# Fitting an antibody to a DUF2325 domain-containing protein

The surface this antibody Fv covers on its target, a DUF2325 domain-containing protein, spans two helices, a strand and adjoining loops. It mixes exposed hydrocarbon with histidines and charged side chains.

Target sequence: MSVVIIGGNDRMISEYKQICKEYQCKAKVFTQMPGNLKGQIGNPDLLVLFTSTVSHKMINSALKEASKKNLSIARCHSASSTALKSILSDHFIVS

Starting antibody: VH: QVQLQESGPGLVAPSQSLSITCTVSGFSLRKSEINWVRQPPGKGLEWLGMITPAGRTYYNSALKSRLSISKDNSKSQVFLKMNSLHTDDTARYYCARTNVLSPDYWGQGTTVTVSS VL: DIVLTQSPASLSASVGETVTITCRASGNIYYDLAWYQQKQGKSPQLLVYYASILEDGVPSRFSGSGSGTQYSLKINSLQPDDFGSYYCQHDYTFPYTFGGGTKLEIK

Folding the sequences together gives this model.
Amino acid sequence: MSVVIIGGNDRMISEYKQICKEYQCKAKVFTQMPGNLKGQIGNPDLLVLFTSTVSHKMINSALKEASKKNLSIARCHSASSTALKSILSDHFIVS
Amino acid sequence: QVQLQESGPGLVAPSQSLSITCTVSGFSLRKSEINWVRQPPGKGLEWLGMITPAGRTYYNSALKSRLSISKDNSKSQVFLKMNSLHTDDTARYYCARTNVLSPDYWGQGTTVTVSS
Amino acid sequence: DIVLTQSPASLSASVGETVTITCRASGNIYYDLAWYQQKQGKSPQLLVYYASILEDGVPSRFSGSGSGTQYSLKINSLQPDDFGSYYCQHDYTFPYTFGGGTKLEIK
């Protein structure tokens, strides 16, 4: 299972990856919007958008790209560990 | 081609239970969020609840003590159950799939009338 | 629970006119707002999600805007096919809720 996370806190990247690992997911984290959004997003099993840390324009671009690729998407205003765990529990079964 | 179709009892007596099945095709139910929405005659839309890809459920606050949503991924079916029916529960009931962030594919709905 | 207040409840307009429907949320919903069109006897159809992104196949004369607690749907150059009911819905936090609806009628 693969997860791409856009946004969040730079200091939490390792924690985000560890949380995803608990759900059998390998995470790629971009705490700021990547310059090549289409290429960097790829085709993950879930795209997570932490909207409080990126601009509305960048979120719109990510949503449009995810729609073109028919990706599963979750967004949350909060970028906390609790928010990520809740998102992953909605999409994946804990091992 | 994405399709959702609701199937329900039509007429139900007060105090009984309602069961509606949403049968889906053209997409993976396992990966999908499915919402239930109802519309009383001549009135607006009311969100009832939803089931996540992993099977977690969320409900309308006023109705949650009477609602149950479940699914069977192998049958491509989502189930809505509502207990202790009142005449106010008369409505057209819809299931809808979330594509990006919002429900974009809706069934045609099924009318349930709660009457003696 | 977040309450969505739509206005107006009903609106009469002529083909070719531009109309605006508003949706006010009782708390900040951070762009998590969708707009639906429902023609009589039909299922709702998604027009706009995330406040301003048009669903595929929706004509560009529809546009959504807003932020915080105030959101709008604008329809430029009304066509005969645009008459019907319009609903806003938030998907910010559970429970999700709909606005009360706006009926758009031909003048």

All structures and outcomes here are computed predictions, not laboratory measurements. Numbering is sequential along each chain, not by an antibody scheme.

At the start, heavy-chain T52, A54, R56 and Y58 surround target D90, while heavy-chain V100 and L101 lie against target L63, S67, I73 and R75. Light-chain D32 forms a salt bridge with target R75, and light-chain Y50 rests on the target helix bearing H56, I59 and L63. Each variant is compared with its parent, the best design so far.

## Heavy-chain R30T and N99H, light-chain S52D and I53V

Are these four changes worth making? Probably, yes: a gain in binding is predicted, and this variant becomes the parent.

Light-chain S52 only grazes target H56 and N60, whereas the aspartate hydrogen-bonds to both. The smaller light-chain V53 keeps target N60 but gives up L63 and K64, and light-chain Y49 picks up target L63. Heavy-chain H99 turns a faint contact with target N70 into a hydrogen bond, and heavy-chain T30 now brushes target H91. The added hydrogen bonds may help, but no single change can take the credit.

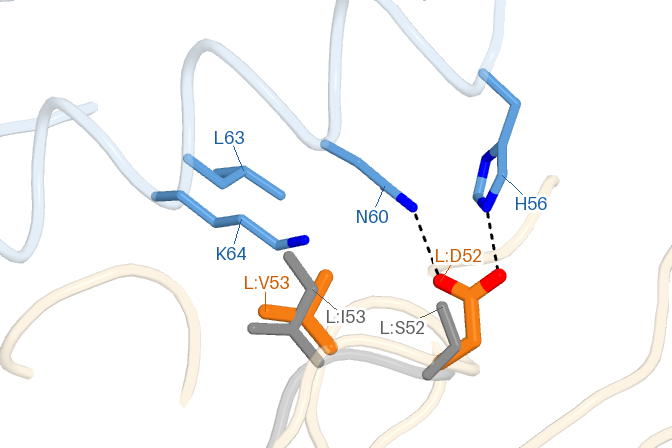
Light-chain I53V and S52D beside target H56, N60, L63 and K64, with old side chains gray, new ones orange and target residues blue. Throughout, dashed lines are the polar contacts of just the one model drawn; the discussion ignores those that don't recur across predictions.

## Heavy-chain L101I, light-chain Y31F

Does this pair make the antibody stickier? No, it is predicted to be about equally sticky, so the parent stays.

Heavy-chain I101 meets target L63 and R75 as leucine does, and light-chain F31 keeps a ring against target H56. Light-chain D32 loses some packing with target R75, but preserving side-chain character appears sufficient here.

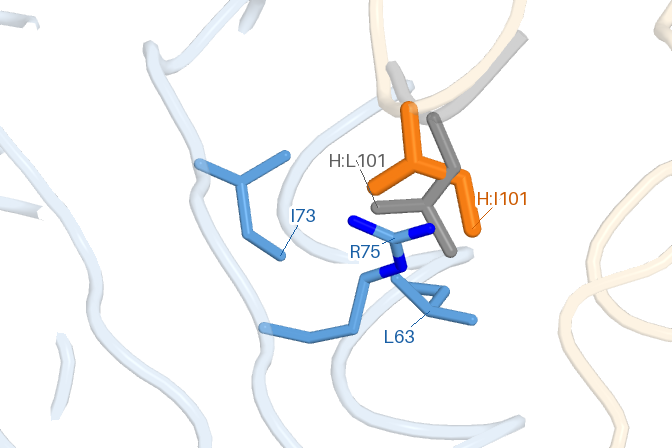
Heavy-chain L101I near target L63, I73 and R75.

## Heavy-chain K31I, A54G and R56M, light-chain Y50L

Does this variant retain less affinity than the parent? Yes, far less is predicted, and it is dropped.

It cannot be placed reliably on the target, so only the parent offers clues. There, heavy-chain K31 skims target S72, heavy-chain A54 nestles against target residues 90 to 93, and heavy-chain R56 pairs with target D90. Light-chain Y50 covers target H56, I59 and L63. Losing the alanine's methyl, the arginine's charge or the tyrosine's ring could each contribute.

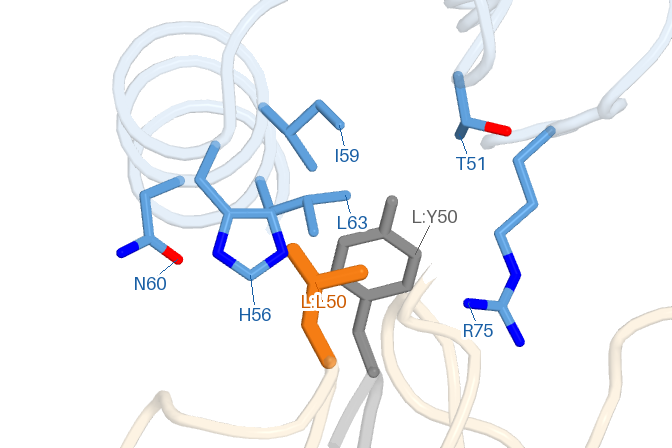
Light-chain Y50L among target T51, H56, I59, N60, L63 and R75.

## Heavy-chain P103M

Is P103M worth pursuing? Not for binding, which is predicted to be essentially unchanged, so the parent is kept.

Neither proline nor methionine makes lasting contact with the target from this CDR-H3 position. Light-chain Y50 gains contact with target R75, without evident benefit.

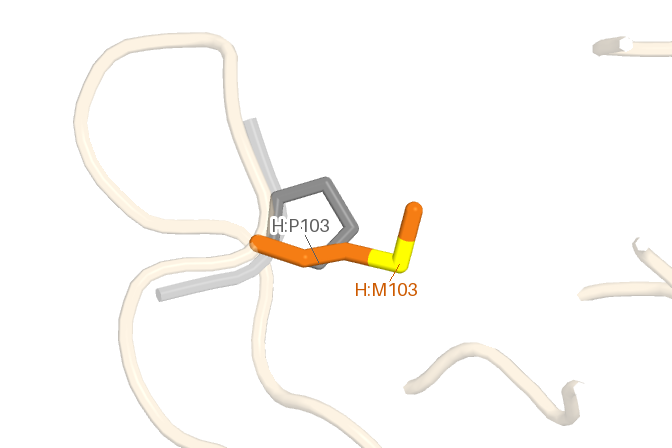
Heavy-chain P103M, with no target residue close enough to draw.

## Light-chain Y92H

Would Y92H be worth it? Not for binding: no real change is expected, and tyrosine stays.

The tyrosine leans on target H77, while the smaller histidine only grazes target R75 and H77. This suggests that the packing here contributes little.

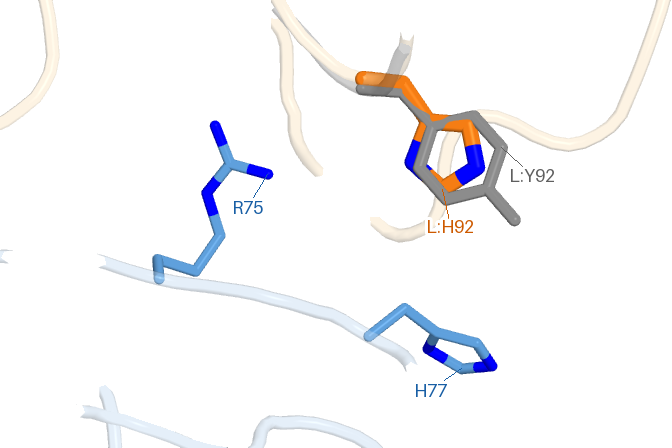
Light-chain Y92H beside target R75 and H77.

## Heavy-chain E33I, light-chain D91G

Do these changes make the antibody stickier? Yes, it is predicted to be stickier, and both are carried forward.

Heavy-chain position 33 has no stable target contact before or after. Light-chain position 91 bonds to target R75 through its backbone, which glycine still does. Nearby, heavy-chain L101 gains a backbone hydrogen bond to that arginine, while light-chain D32 loses packing against it. Removing two acidic side chains may let the loops settle differently, though their separate effects are unknown.

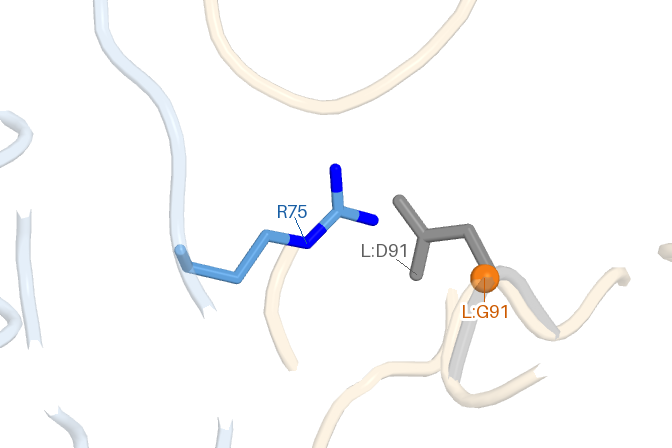
Light-chain D91G next to target R75.

## Heavy-chain P103M in the new parent

Does P103M retain less affinity in this setting? No, modelled affinity is about the same, and the change is left out.

Once again, neither residue engages the target, consistent with a position outside the interface.

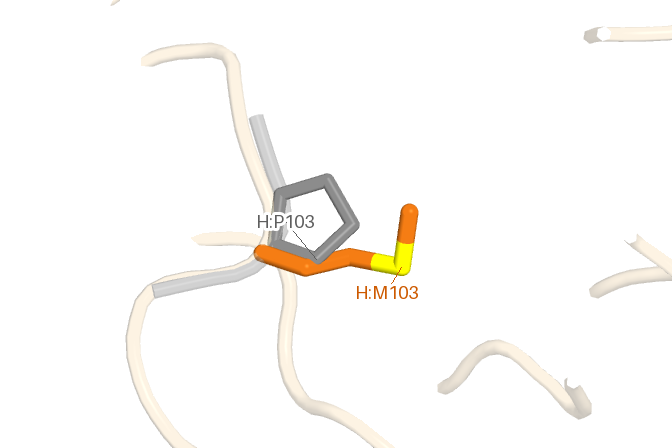
Heavy-chain P103M, too far from the target for any of its residues to appear.

## Heavy-chain Y58E and L101Y, light-chain Y31S and D32T

Is this combination worth pursuing? No, it is predicted to bind far worse, and the parent stands.

No dependable bound arrangement emerges. In the parent, heavy-chain Y58 hydrogen-bonds to target D90, which glutamate might repel. Heavy-chain L101 fits against target L63 and R75, where tyrosine could be too bulky. The light-chain changes remove a ring from target H56 and a salt-bridge partner from target R75. Any of these could be responsible.

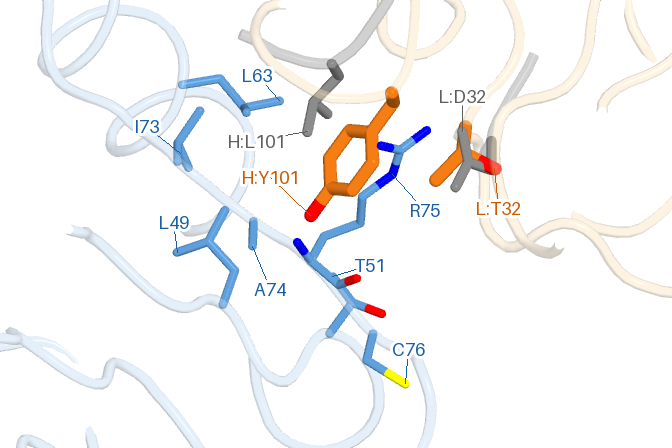
Heavy-chain L101Y and light-chain D32T laid onto the parent's pose, near target residues including L63, I73 and R75.

## Heavy-chain R56L, light-chain Y31D

Are these two worth making? Probably not: binding is predicted to fall sharply, and neither is kept.

The variant's position on the target is uncertain. The parent's heavy-chain R56 bonds to the backbone of target S86, touches target S89 and forms a salt bridge with target D90. Leucine can supply neither polar interaction. Light-chain Y31D also removes the ring lying against target H56, so the blame cannot be assigned to one change.

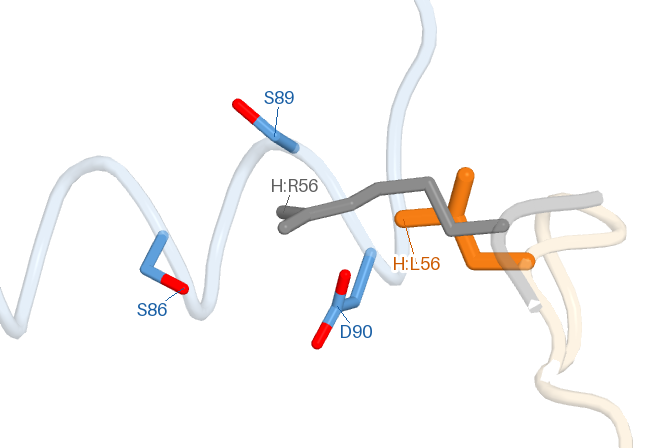
Heavy-chain R56L near target S86, S89 and D90.

## Light-chain Y50R and Y96I

Does this pair make the antibody stickier? No, it is predicted to be far less sticky and is discarded.

Light-chain R50 still reaches target H56 and L63 but loses I59. Light-chain I96 gives up a faint contact with target R75, and heavy-chain L101 loses its backbone bond to that residue. A flexible, charged arginine plausibly suits the helix's hydrophobic patch less than a flat ring does, although Y96I may contribute.

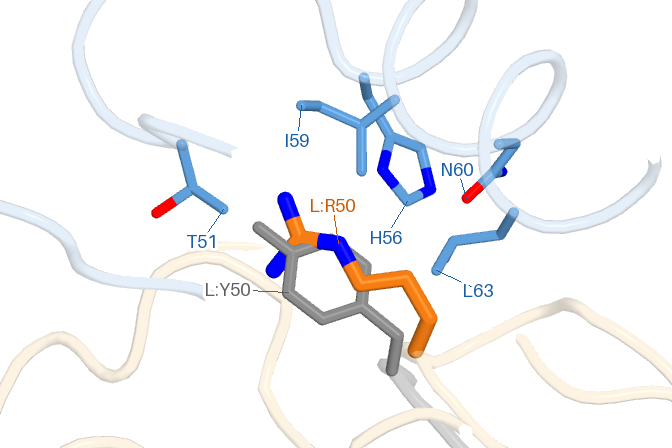
Light-chain Y50R beside target T51, H56, I59, N60 and L63.

## Light-chain F94Y

Does F94Y retain less affinity than the parent? No, computed affinity is about the same, and phenylalanine stays.

Phenylalanine makes no persistent target contact, and tyrosine only brushes target D90, apparently too lightly to matter.

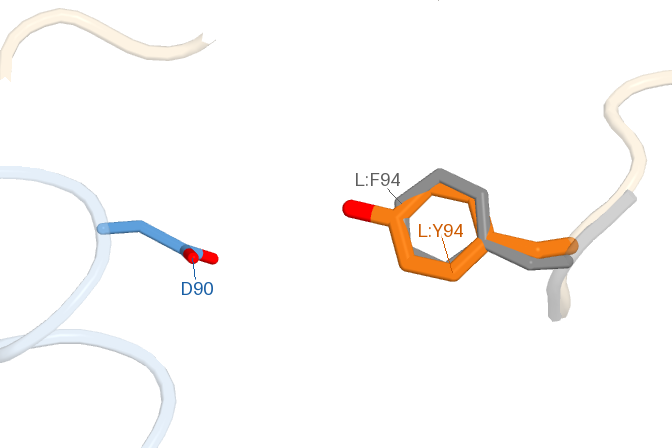
Light-chain F94Y near target D90.

## Light-chain V53I

Is restoring isoleucine worth pursuing? Not for binding, which is predicted to hold level, so valine remains.

Both residues touch target N60 and K64. Isoleucine also reaches target L63, but light-chain Y49 loses its contact there, so the exchange may cancel out.

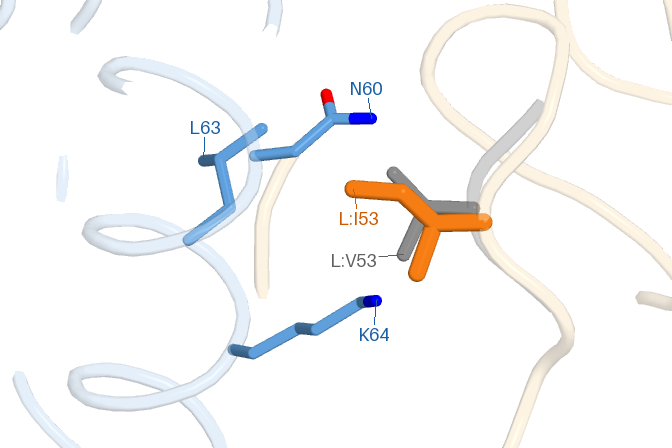
Light-chain V53I beside target N60, L63 and K64.

## Heavy-chain D104A

Would D104A be worth it? Probably, yes: stronger binding is predicted, and this variant becomes the parent.

Neither aspartate nor alanine holds a contact with the target. Elsewhere, heavy-chain V100 gains packing against target L63, while heavy-chain K31 and H99 lose hydrogen bonds to target S72 and N70, respectively. The effect may come through the shape or charge of CDR-H3, but the contacts do not clearly explain it.

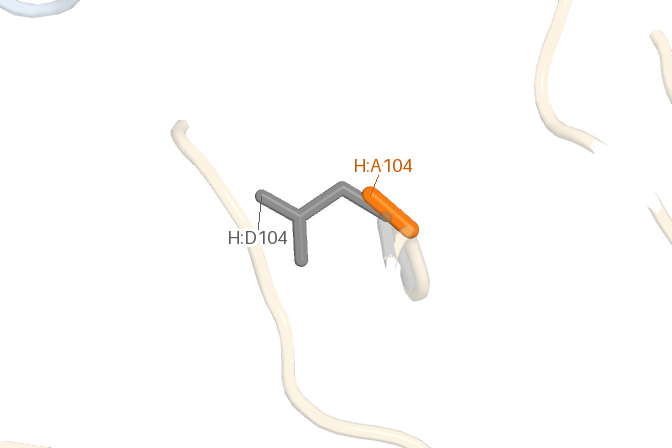
Heavy-chain D104A, with no target residue near enough to show.

## Heavy-chain T98I, light-chain D52S

Do these changes make the antibody stickier? No, it is expected to be about equally sticky, and the parent is retained.

Heavy-chain position 98 stays out of contact. Light-chain S52 trades hydrogen bonds to target H56 and N60 for glancing contacts, and light-chain V53 loses its packing with target N60 and K64. Those interactions appear dispensable, unless T98I compensates.

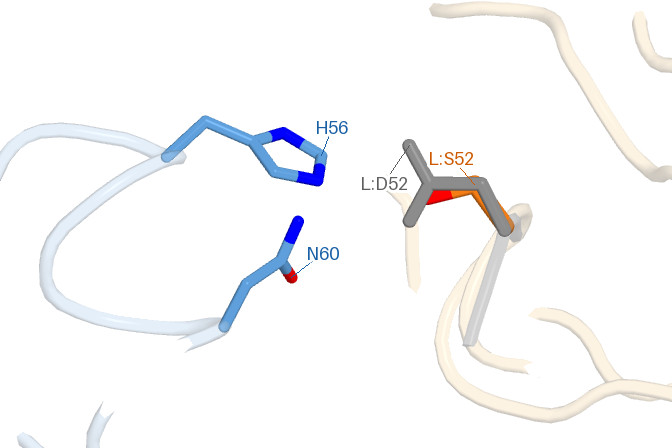
Light-chain D52S beside target H56 and N60.

## Light-chain D52E and Y96W

Does this variant retain less affinity? No, it is predicted to retain about the same, and neither change is adopted.

Light-chain E52 preserves the carboxylate and its hydrogen bonds to target H56 and N60, adding packing against the histidine. Light-chain W96, like tyrosine, only skims target R75.

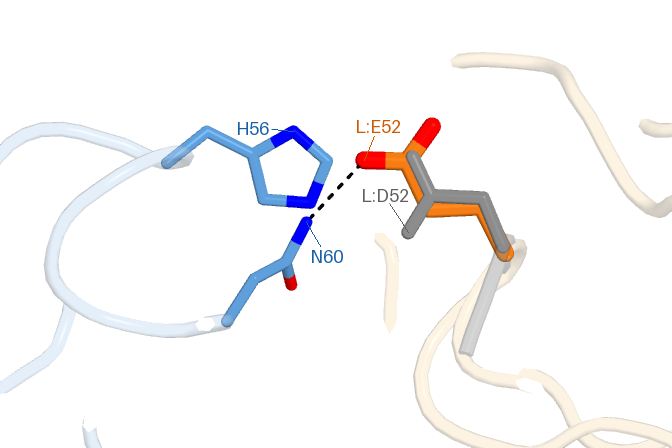
Light-chain D52E near target H56 and N60.

## The resulting design

The best design carries heavy-chain R30T, E33I, N99H and D104A with light-chain S52D, I53V and D91G. It is predicted to bind far better than the start, with a confidently modelled interface.

Final antibody: VH: QVQLQESGPGLVAPSQSLSITCTVSGFSLTKSIINWVRQPPGKGLEWLGMITPAGRTYYNSALKSRLSISKDNSKSQVFLKMNSLHTDDTARYYCARTHVLSPAYWGQGTTVTVSS VL: DIVLTQSPASLSASVGETVTITCRASGNIYYDLAWYQQKQGKSPQLLVYYADVLEDGVPSRFSGSGSGTQYSLKINSLQPDDFGSYYCQHGYTFPYTFGGGTKLEIK

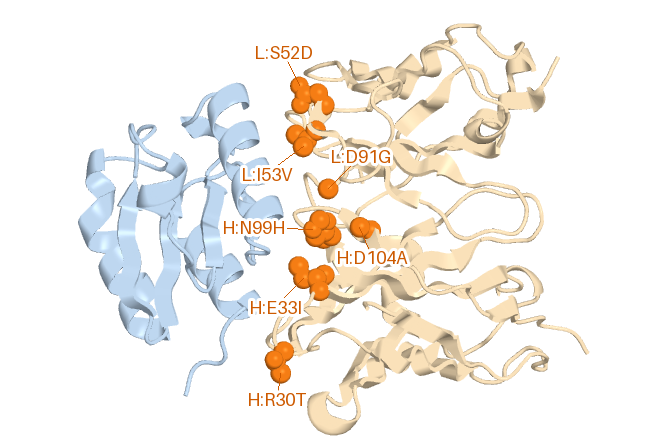
The final complex, with the target pale blue, the antibody pale orange and side chains that differ from the start as orange spheres.

## What this target wants from a binder

Around target D90, the predictions favor keeping positively charged heavy-chain R56, hydrogen-bonding heavy-chain T52 and Y58, and small heavy-chain A54. Target R75 is met by acidic light-chain D32 and by backbone bonds from heavy-chain L101 and light-chain G91. The target's H56, I59 and L63 face appears to suit aromatic rings at light-chain positions 31 and 50, alongside aliphatic side chains at heavy-chain positions 100 and 101.

The predictions also favor removing the acid at heavy-chain position 104, and those at heavy-chain 33 and light-chain 91 together. Small adjustments at the rim generally make little difference. They disfavor combinations that strip away the salt-bridge partners or the rings facing the helix, although those losses are never tested singly.